# Reading a minibinder's interface with a Fis-like protein

The target was a putative Fis-like DNA-binding protein from Gammaproteobacteria: MYTQTHHGLNTEQPTPTTEMGTHRPPRLDVCLEKALSRYFAELDGHAPNELYRRVLDQVEPPLLETVMIYTRGNQSRASEILGISRGTLRTKLKRYNMA

The starting design was an 82-residue minibinder: SDLEEAEAARDKALYLLQNPDLTFEEIDEVKRAWRNVAGEKLVRALAEGSEEGQRKIRAFRRMFRQVMQAYNEAMARKRAQQ

Computed backbone of the complex, before any changes:
Amino acid sequence: MYTQTHHGLNTEQPTPTTEMGTHRPPRLDVCLEKALSRYFAELDGHAPNELYRRVLDQVEPPLLETVMIYTRGNQSRASEILGISRGTLRTKLKRYNMA
Amino acid sequence: SDLEEAEAARDKALYLLQNPDLTFEEIDEVKRAWRNVAGEKLVRALAEGSEEGQRKIRAFRRMFRQVMQAYNEAMARKRAQQ
């Protein structure tokens, strides 16, 4: 059986059924597709703009907040977990006022 | 509970950060103290793997934003005094 799973994009159909008695949120890629569909549908005659930044501004804060809380503010540990340089992390934290 | 303890720590941090007499080091310590409390509790909430655990994580993130906003305002006020 061949299964191709790629982070952020998954070709498998997720099921809405219960897992171990808890309800799980939809997969991230499905949520993004729905959000983009809504964004494009609601343009109302305007041209799309700054879409890459808009998506990042929705995703990066919860990601950074969770990792920064998890590491108790340790930026070296956070950058390792995130797989980005410390300099890049510092820039992102400043952007979102999470110094 | 973990949530109540994190909320109490958040409230203490917000109160302390309004004190104009704190040094830069003390302002940093208030932020760090809250992060230490929340970090331990986040680890437990992650291990729960439940809707309740997810609700706790969202609450910790909201408190993080509140503390960071107050921290940044306190730092800005302190810099303006210097």
């Amino acid at each position: 059986m061949y299964t191709q799973t790629h982070h952020g994009l998954n070709t498998e159909q997720p099921t809405p059924t219960t897992e171990m008695g808890t309800h799980r949120p939809p997969r991230l890629d499905v949520c993004l597709e729905k959000a983009l569909s809504r964004y494009f549908a609601e343009l109302d005659g305007h041209a799309p703009n700054e879409l890459y930044r808009r998506v990042l501004d929705q995703v990066e804060p919860p990601l950074l907040e969770t990792v920064m809380i998890y590491t108790r503010g340790n930026q070296s540990r956070a950058s390792e977990i995130l797989g980005i340089s410390r300099g890049t992390l510092r820039t992102k934290l400043k952007r979102y006022n999470m110094a | 509970s973990d949530l109540e303890e994190a909320e109490a720590a958040r409230d203490k941090a917000l109160y302390l950060l309004q004190n104009p007499d704190l040094t830069f080091e003390e302002i940093d310590e208030v932020k760090r103290a809250w992060r230490n409390v929340a970090g331990e509790k986040l680890v437990r909430a992650l291990a729960e793997g439940s809707e309740e655990g997810q609700r706790k994580i969202r609450a910790f993130r909201r408190m993080f934003r509140q503390v960071m906003q107050a921290y940044n305002e306190a730092m800005a006020r302190k810099r303006a005094q210097q």

The site on the target combined a helical surface (Pro62, Glu65, Thr66, Met68, Ile69 and Tyr70) with nearby loop residues (Arg72, Gly73, Asn97, Met98 and Ala99). The binder's second and third helices lay against it.

All structures and effects here were computed rather than measured, with each mutant judged by comparing its predicted interface with that of the running best.

## Aspartate in place of Glu40

Predicted binding strength with aspartate in place of the binder's Glu40 was higher than for the starting design. On helix 2, the glutamate had only grazed target Arg72, whereas aspartate formed a salt bridge with it. The charge was unchanged, so the shorter side chain probably positioned it better. Asp40 was carried forward.

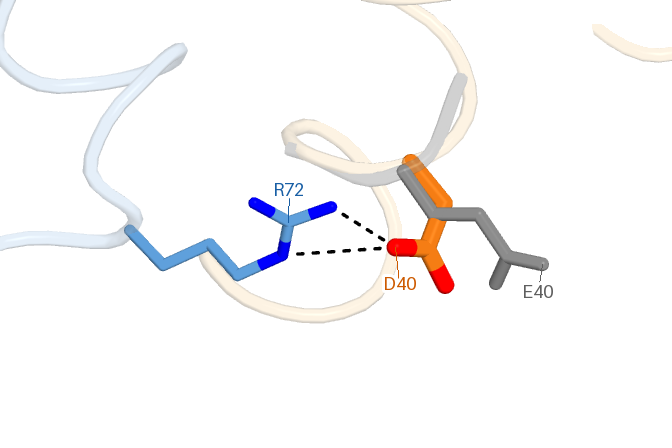
Aspartate in place of Glu40 beside target Arg72, with the old side chain gray, the new one orange and the target blue. Each close-up shows one of several predicted models, with close polar atoms joined by dashes; the discussion ignores those that don't recur across predictions.

## Phenylalanine in place of Lys31, valine in place of Leu42

For the binder carrying Phe31 and Val42, both on helix 2, predicted association was strongly disfavored relative to the running best. Lys31 had brushed target Ala99, while Leu42 had rested against target Thr66, Ile69 and Tyr70. The mutant could not be placed reliably. Valine may have been too short to cover that patch, but neither substitution was tested alone.

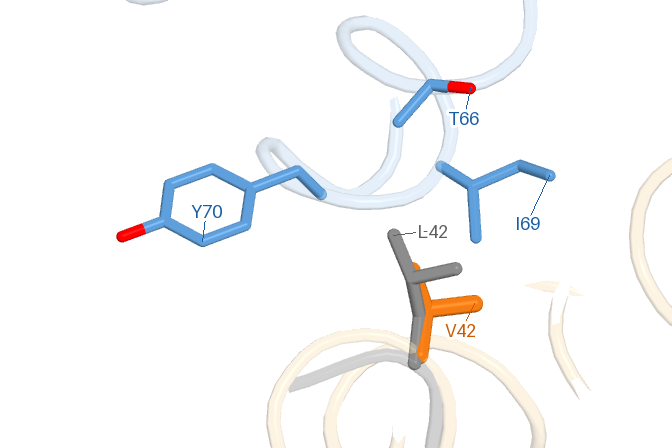
Valine in place of Leu42, laid onto the earlier design's pose, with target Thr66, Ile69 and Tyr70.

## Leucines in place of Arg35 and Ala38

The prediction for leucines at binder positions 35 and 38 was a large improvement. On helix 2, Arg35 had contacted target Arg72 and Gly73 and hydrogen-bonded to the backbone of target Met98. Leu35 kept only the Arg72 contact, while Leu38 pressed against target Ile69, which alanine had scarcely reached. Removing a positive charge beside Arg72 plausibly relieved repulsion, though the credit could not be divided. Both leucines joined the running best.

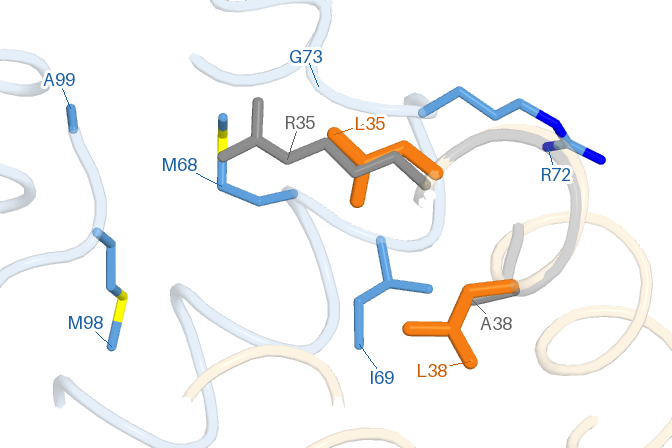
Leucines in place of Arg35 and Ala38, with target Ile69, Arg72, Gly73 and Met98.

## Tyrosine in place of Phe60

Modelled binding strength for the Tyr60 mutant seemed level with the running best. Either ring on the binder's helix 3 only skimmed target Ile69, and the added hydroxyl gained no partner on the target. Phe60 stayed.

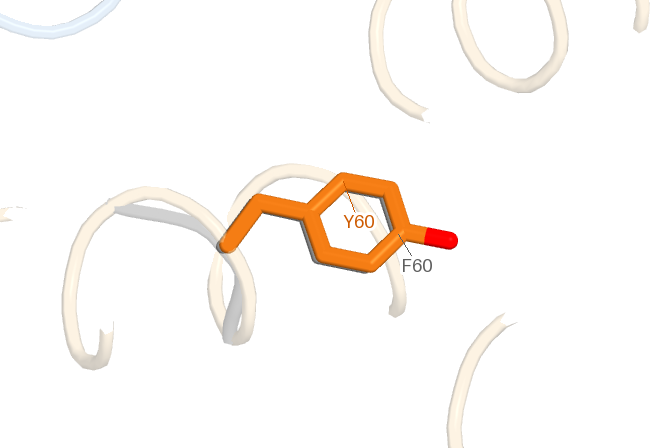
Tyrosine in place of Phe60, with no target residue close enough to be drawn.

## Glutamine in place of Arg32

For the binder carrying Gln32, computed association was on par with the running best. Arg32, on helix 2, had made no lasting contact with the target. Glutamine added a hydrogen bond to the backbone of target Arg72, perhaps only repaying the cost of displacing water. It was not adopted here.

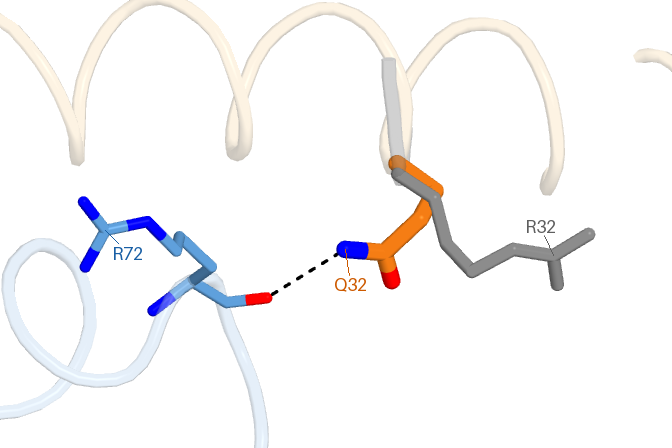
Glutamine in place of Arg32, near target Arg72.

## Aspartate in place of Asn36

Aspartate at binder position 36 was predicted to be a neutral change. Like asparagine, it sat on helix 2 at the fringe of target Arg72 and formed no salt bridge. Elsewhere, binder Glu51 gained a contact with target His23, to no evident benefit. Asn36 stayed.

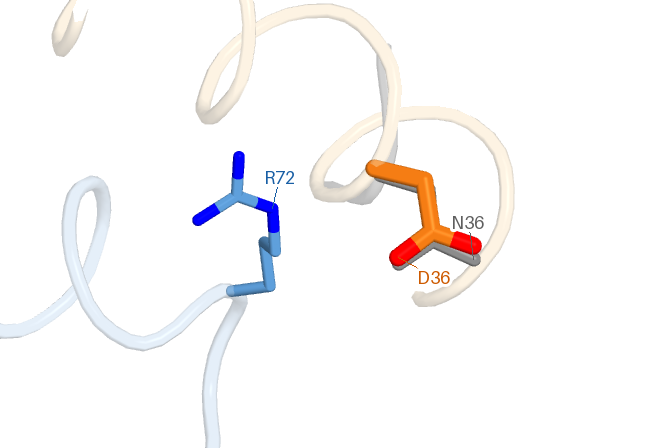
Aspartate in place of Asn36, near target Arg72.

## Glutamate in place of Leu35

Predicted binding strength for the Glu35 mutant was lower than for the running best. Glutamate lay against target Arg72, as leucine had, but made no salt bridge despite its opposite charge. Arginine has a hydrocarbon stem as well as a charged tip, and this position may suit a nonpolar partner for that stem.

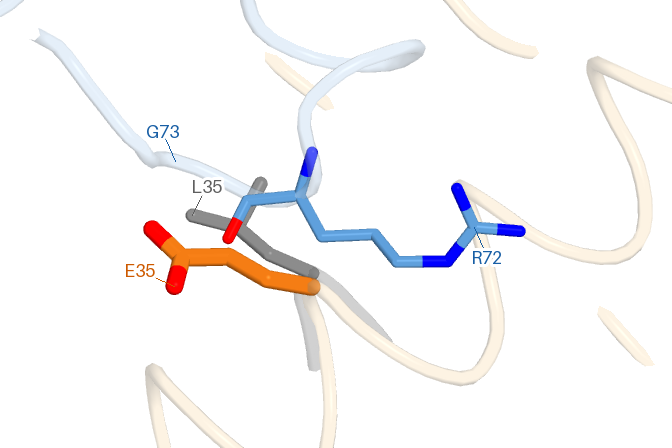
Glutamate in place of Leu35, with target Arg72 and Gly73.

## Glutamine in place of Arg32, glycine in place of Leu38

For the binder carrying Gln32 and Gly38, modelled association was favored over the running best. Gln32 again hydrogen-bonded to the backbone of target Arg72. Glycine gave up most of leucine's contact with target Ile69, but binder Trp34 now settled against that residue.

Since Gln32 alone had been neutral, the gain probably came from glycine or from the pairing. Removing a side chain may have made room for the tryptophan's broad ring. Both substitutions were carried forward.

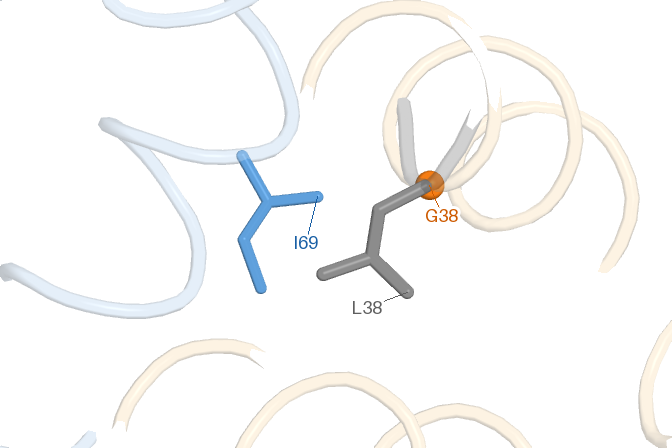
Glycine in place of Leu38, beside target Ile69.

## Aspartate in place of Leu35

The computed result for aspartate at binder position 35 was a large setback. Contact with target Arg72 persisted, but binder Trp34 lost target Ile69, and binder Phe64 lost target Met68 and Met98. As with glutamate, partly burying an unpaired charge was a likely cost, and here the disturbance reached both helices.

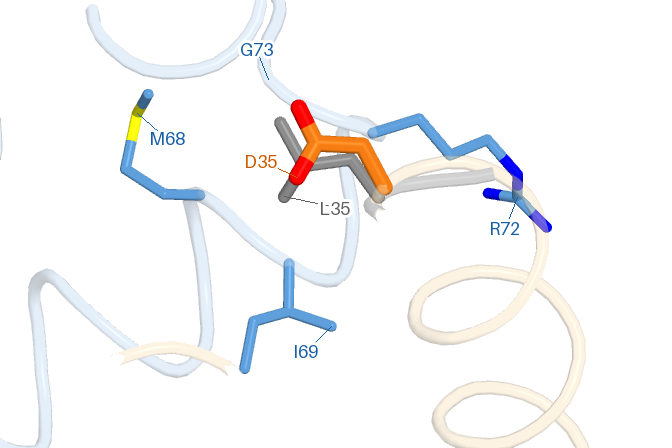
Aspartate in place of Leu35, with target Met68, Ile69, Arg72 and Gly73.

## Methionine in place of Leu35, aspartate in place of Gly39

Expected binding strength with Met35 and Asp39 was far lower than for the running best. Methionine preserved leucine's contact with target Arg72. Gly39, on helix 2, had lightly touched target Ile69 and Arg72, and its replacement formed a salt bridge with the arginine. However, binder Asp40 lost its own bridge, and binder Leu46 left target Tyr70. The neighboring aspartates may have competed for one partner, although methionine could also have contributed.

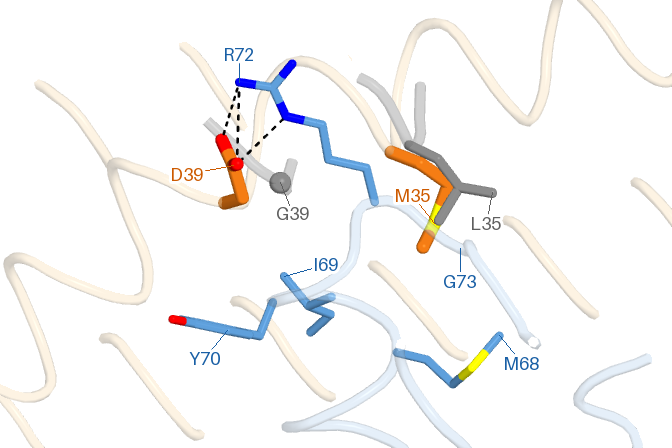
Methionine in place of Leu35 and aspartate in place of Gly39, with target Ile69, Tyr70 and Arg72.

## Methionine in place of Phe60

For the binder carrying Met60, predicted association roughly matched the running best. The flexible chain made the same glancing contact with target Ile69 as both aromatic rings had, suggesting that this position contributed little to the interface. Phe60 again stayed.

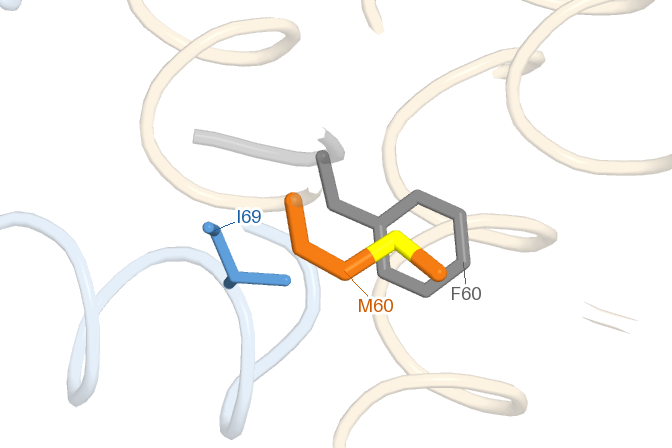
Methionine in place of Phe60, near target Ile69.

## Leucine in place of Gly38, phenylalanine in place of Arg61

Together, Leu38 and Phe61 amounted to a large predicted setback. Binder Gly38 had grazed target Ile69, while Arg61, on helix 3, had lain against target Pro62 and Glu65 and formed a salt bridge with the latter. No dependable arrangement emerged for the mutant. Phenylalanine cannot make that bridge, and leucine may have crowded binder Trp34, so either could have hurt.

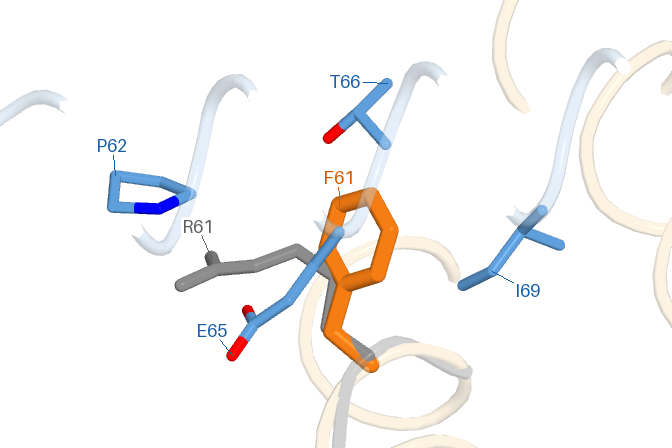
Phenylalanine in place of Arg61, laid onto the earlier design's pose, with target Pro62, Glu65, Thr66 and Ile69.

## Methionine in place of Arg61

Computed binding strength for the Met61 mutant fell far below that of the running best. Methionine still rested against target Pro62 and Glu65, but the salt bridge was gone. This single substitution pointed to arginine's charged group as the important feature, since a long neutral chain could not stand in for it.

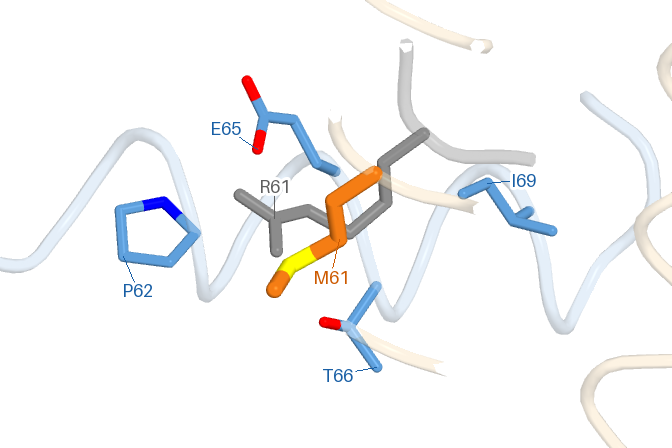
Methionine in place of Arg61, with target Pro62, Glu65, Thr66 and Ile69.

## Isoleucine in place of Gly39, tryptophan in place of Leu42

For the binder carrying Ile39 and Trp42, modelled association was heavily disfavored relative to the running best. Gly39 had sat just within reach of target Ile69 and Arg72, and Leu42 had covered target Ile69 and Tyr70. The mutant's placement was too uncertain to reveal new contacts. Both substitutions added bulk, which may have held helix 2 away from the target.

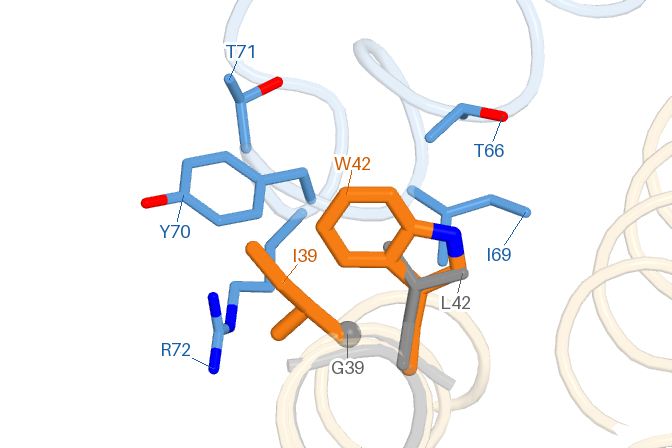
Isoleucine in place of Gly39 and tryptophan in place of Leu42, laid onto the earlier design's pose, with target Thr66, Ile69, Tyr70 and Arg72.

## Serine in place of Gly39, phenylalanine in place of Arg61

The prediction for the binder with Ser39 and Phe61 was a severe setback. No trustworthy pose was available to explain it. Losing the bridge to target Glu65 was a likely cause, given the Met61 result, but serine's effect near target Ile69 and Arg72 remained unknown.

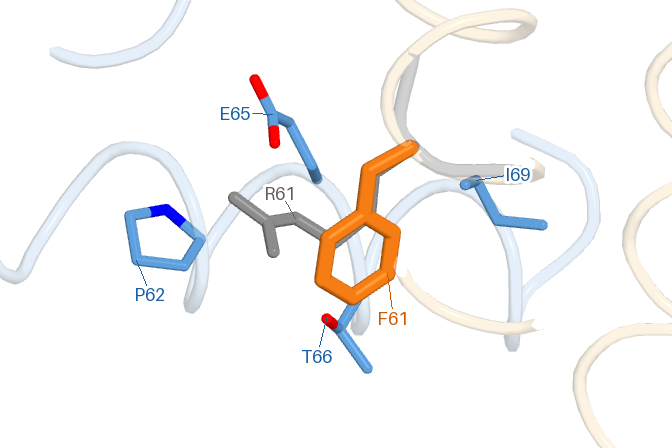
Phenylalanine in place of Arg61, laid onto the earlier design's pose, near target Pro62, Glu65, Thr66 and Ile69.

## Glutamate in place of Arg61

Predicted binding strength for the Glu61 mutant was much lower than for the running best. Where arginine had paired with target Glu65, the binder now offered another negative charge. The complex could not be modelled with confidence, but a lost salt bridge and added repulsion would fit the result.

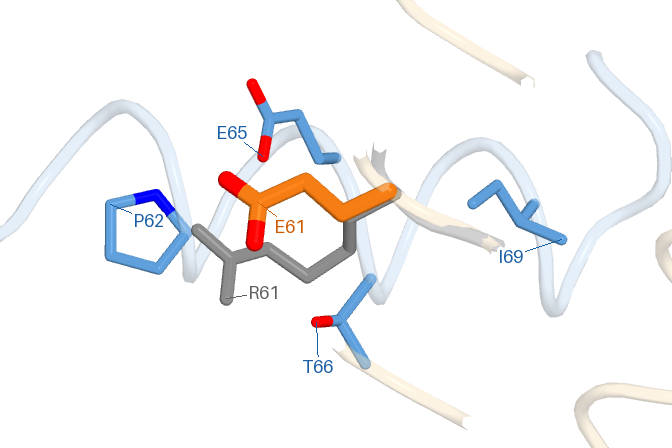
Glutamate in place of Arg61, laid onto the earlier design's pose, with target Pro62, Glu65, Thr66 and Ile69.

## Isoleucine in place of Val43, alanine in place of Gln54

For the binder carrying Ile43 and Ala54, expected association was on par with the running best. On helix 2, isoleucine leaned on target Tyr70 as valine had. On helix 3, neither residue at position 54 made consistent contact with the target. Neither substitution was kept.

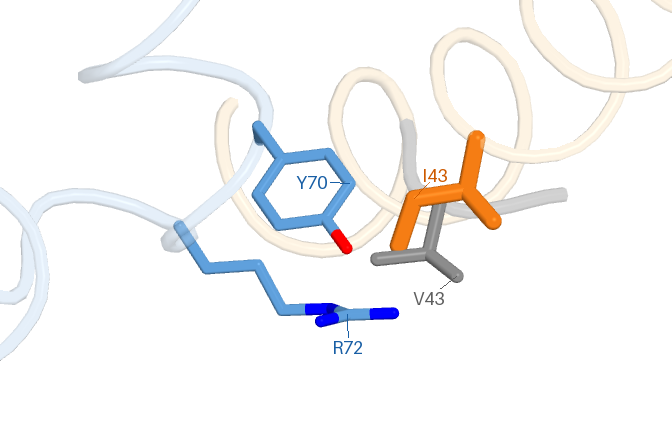
Isoleucine in place of Val43, with target Tyr70 and Arg72.

## The best design overall

The mutant that introduced Gln32 and Gly38 finished as the best design: SDLEEAEAARDKALYLLQNPDLTFEEIDEVKQAWLNVGGDKLVRALAEGSEEGQRKIRAFRRMFRQVMQAYNEAMARKRAQQ

It carried glutamine in place of Arg32, leucine in place of Arg35, glycine in place of Ala38 and aspartate in place of Glu40, all on helix 2. Its predicted binding was far better than the starting design's, and its interface was modelled with confidence.

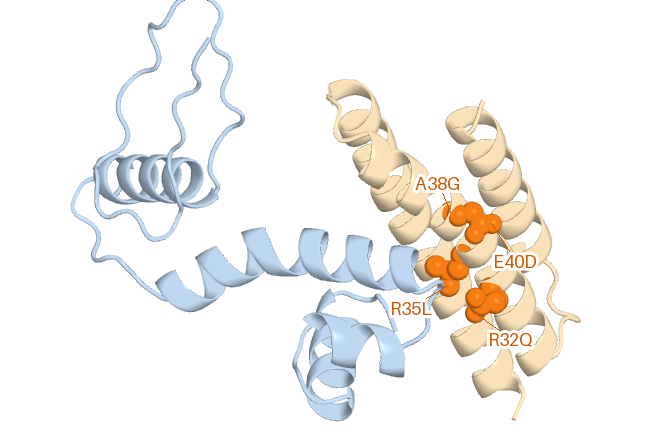
The whole final complex, with the target pale blue, the binder pale orange and the side chains that differ from the start as orange spheres.

## What this target wants from a binder

The predictions favored a salt bridge on each side of a hydrophobic patch: binder Arg61 with target Glu65, and binder Asp40 with target Arg72. Every mutant lacking Arg61 fared far worse. Beside target Arg72, binder position 35 did better with leucine than with either acid.

On the patch, the favored binder set Trp34 and Leu42 against target Ile69, and Leu42, Val43 and Leu46 against target Tyr70, with glycines at 38 and 39. Position 43 appeared to tolerate isoleucine, and position 60 accepted tyrosine or methionine.

Binder Phe64 spanned target Glu65, Met68, Ile69 and Met98, and binder Met68 also met target Met98. Binder Arg65 bridged to target Glu65, and binder Asn72 hydrogen-bonded to the backbone of target Asn97. These positions were never varied, so their preferences remain untested.

The predictions argued against removing the positive charge at 61 or placing an acid at 35. Less certainly, because those substitutions came in pairs, they also discouraged adding bulk at 38 or 39 and resizing Leu42.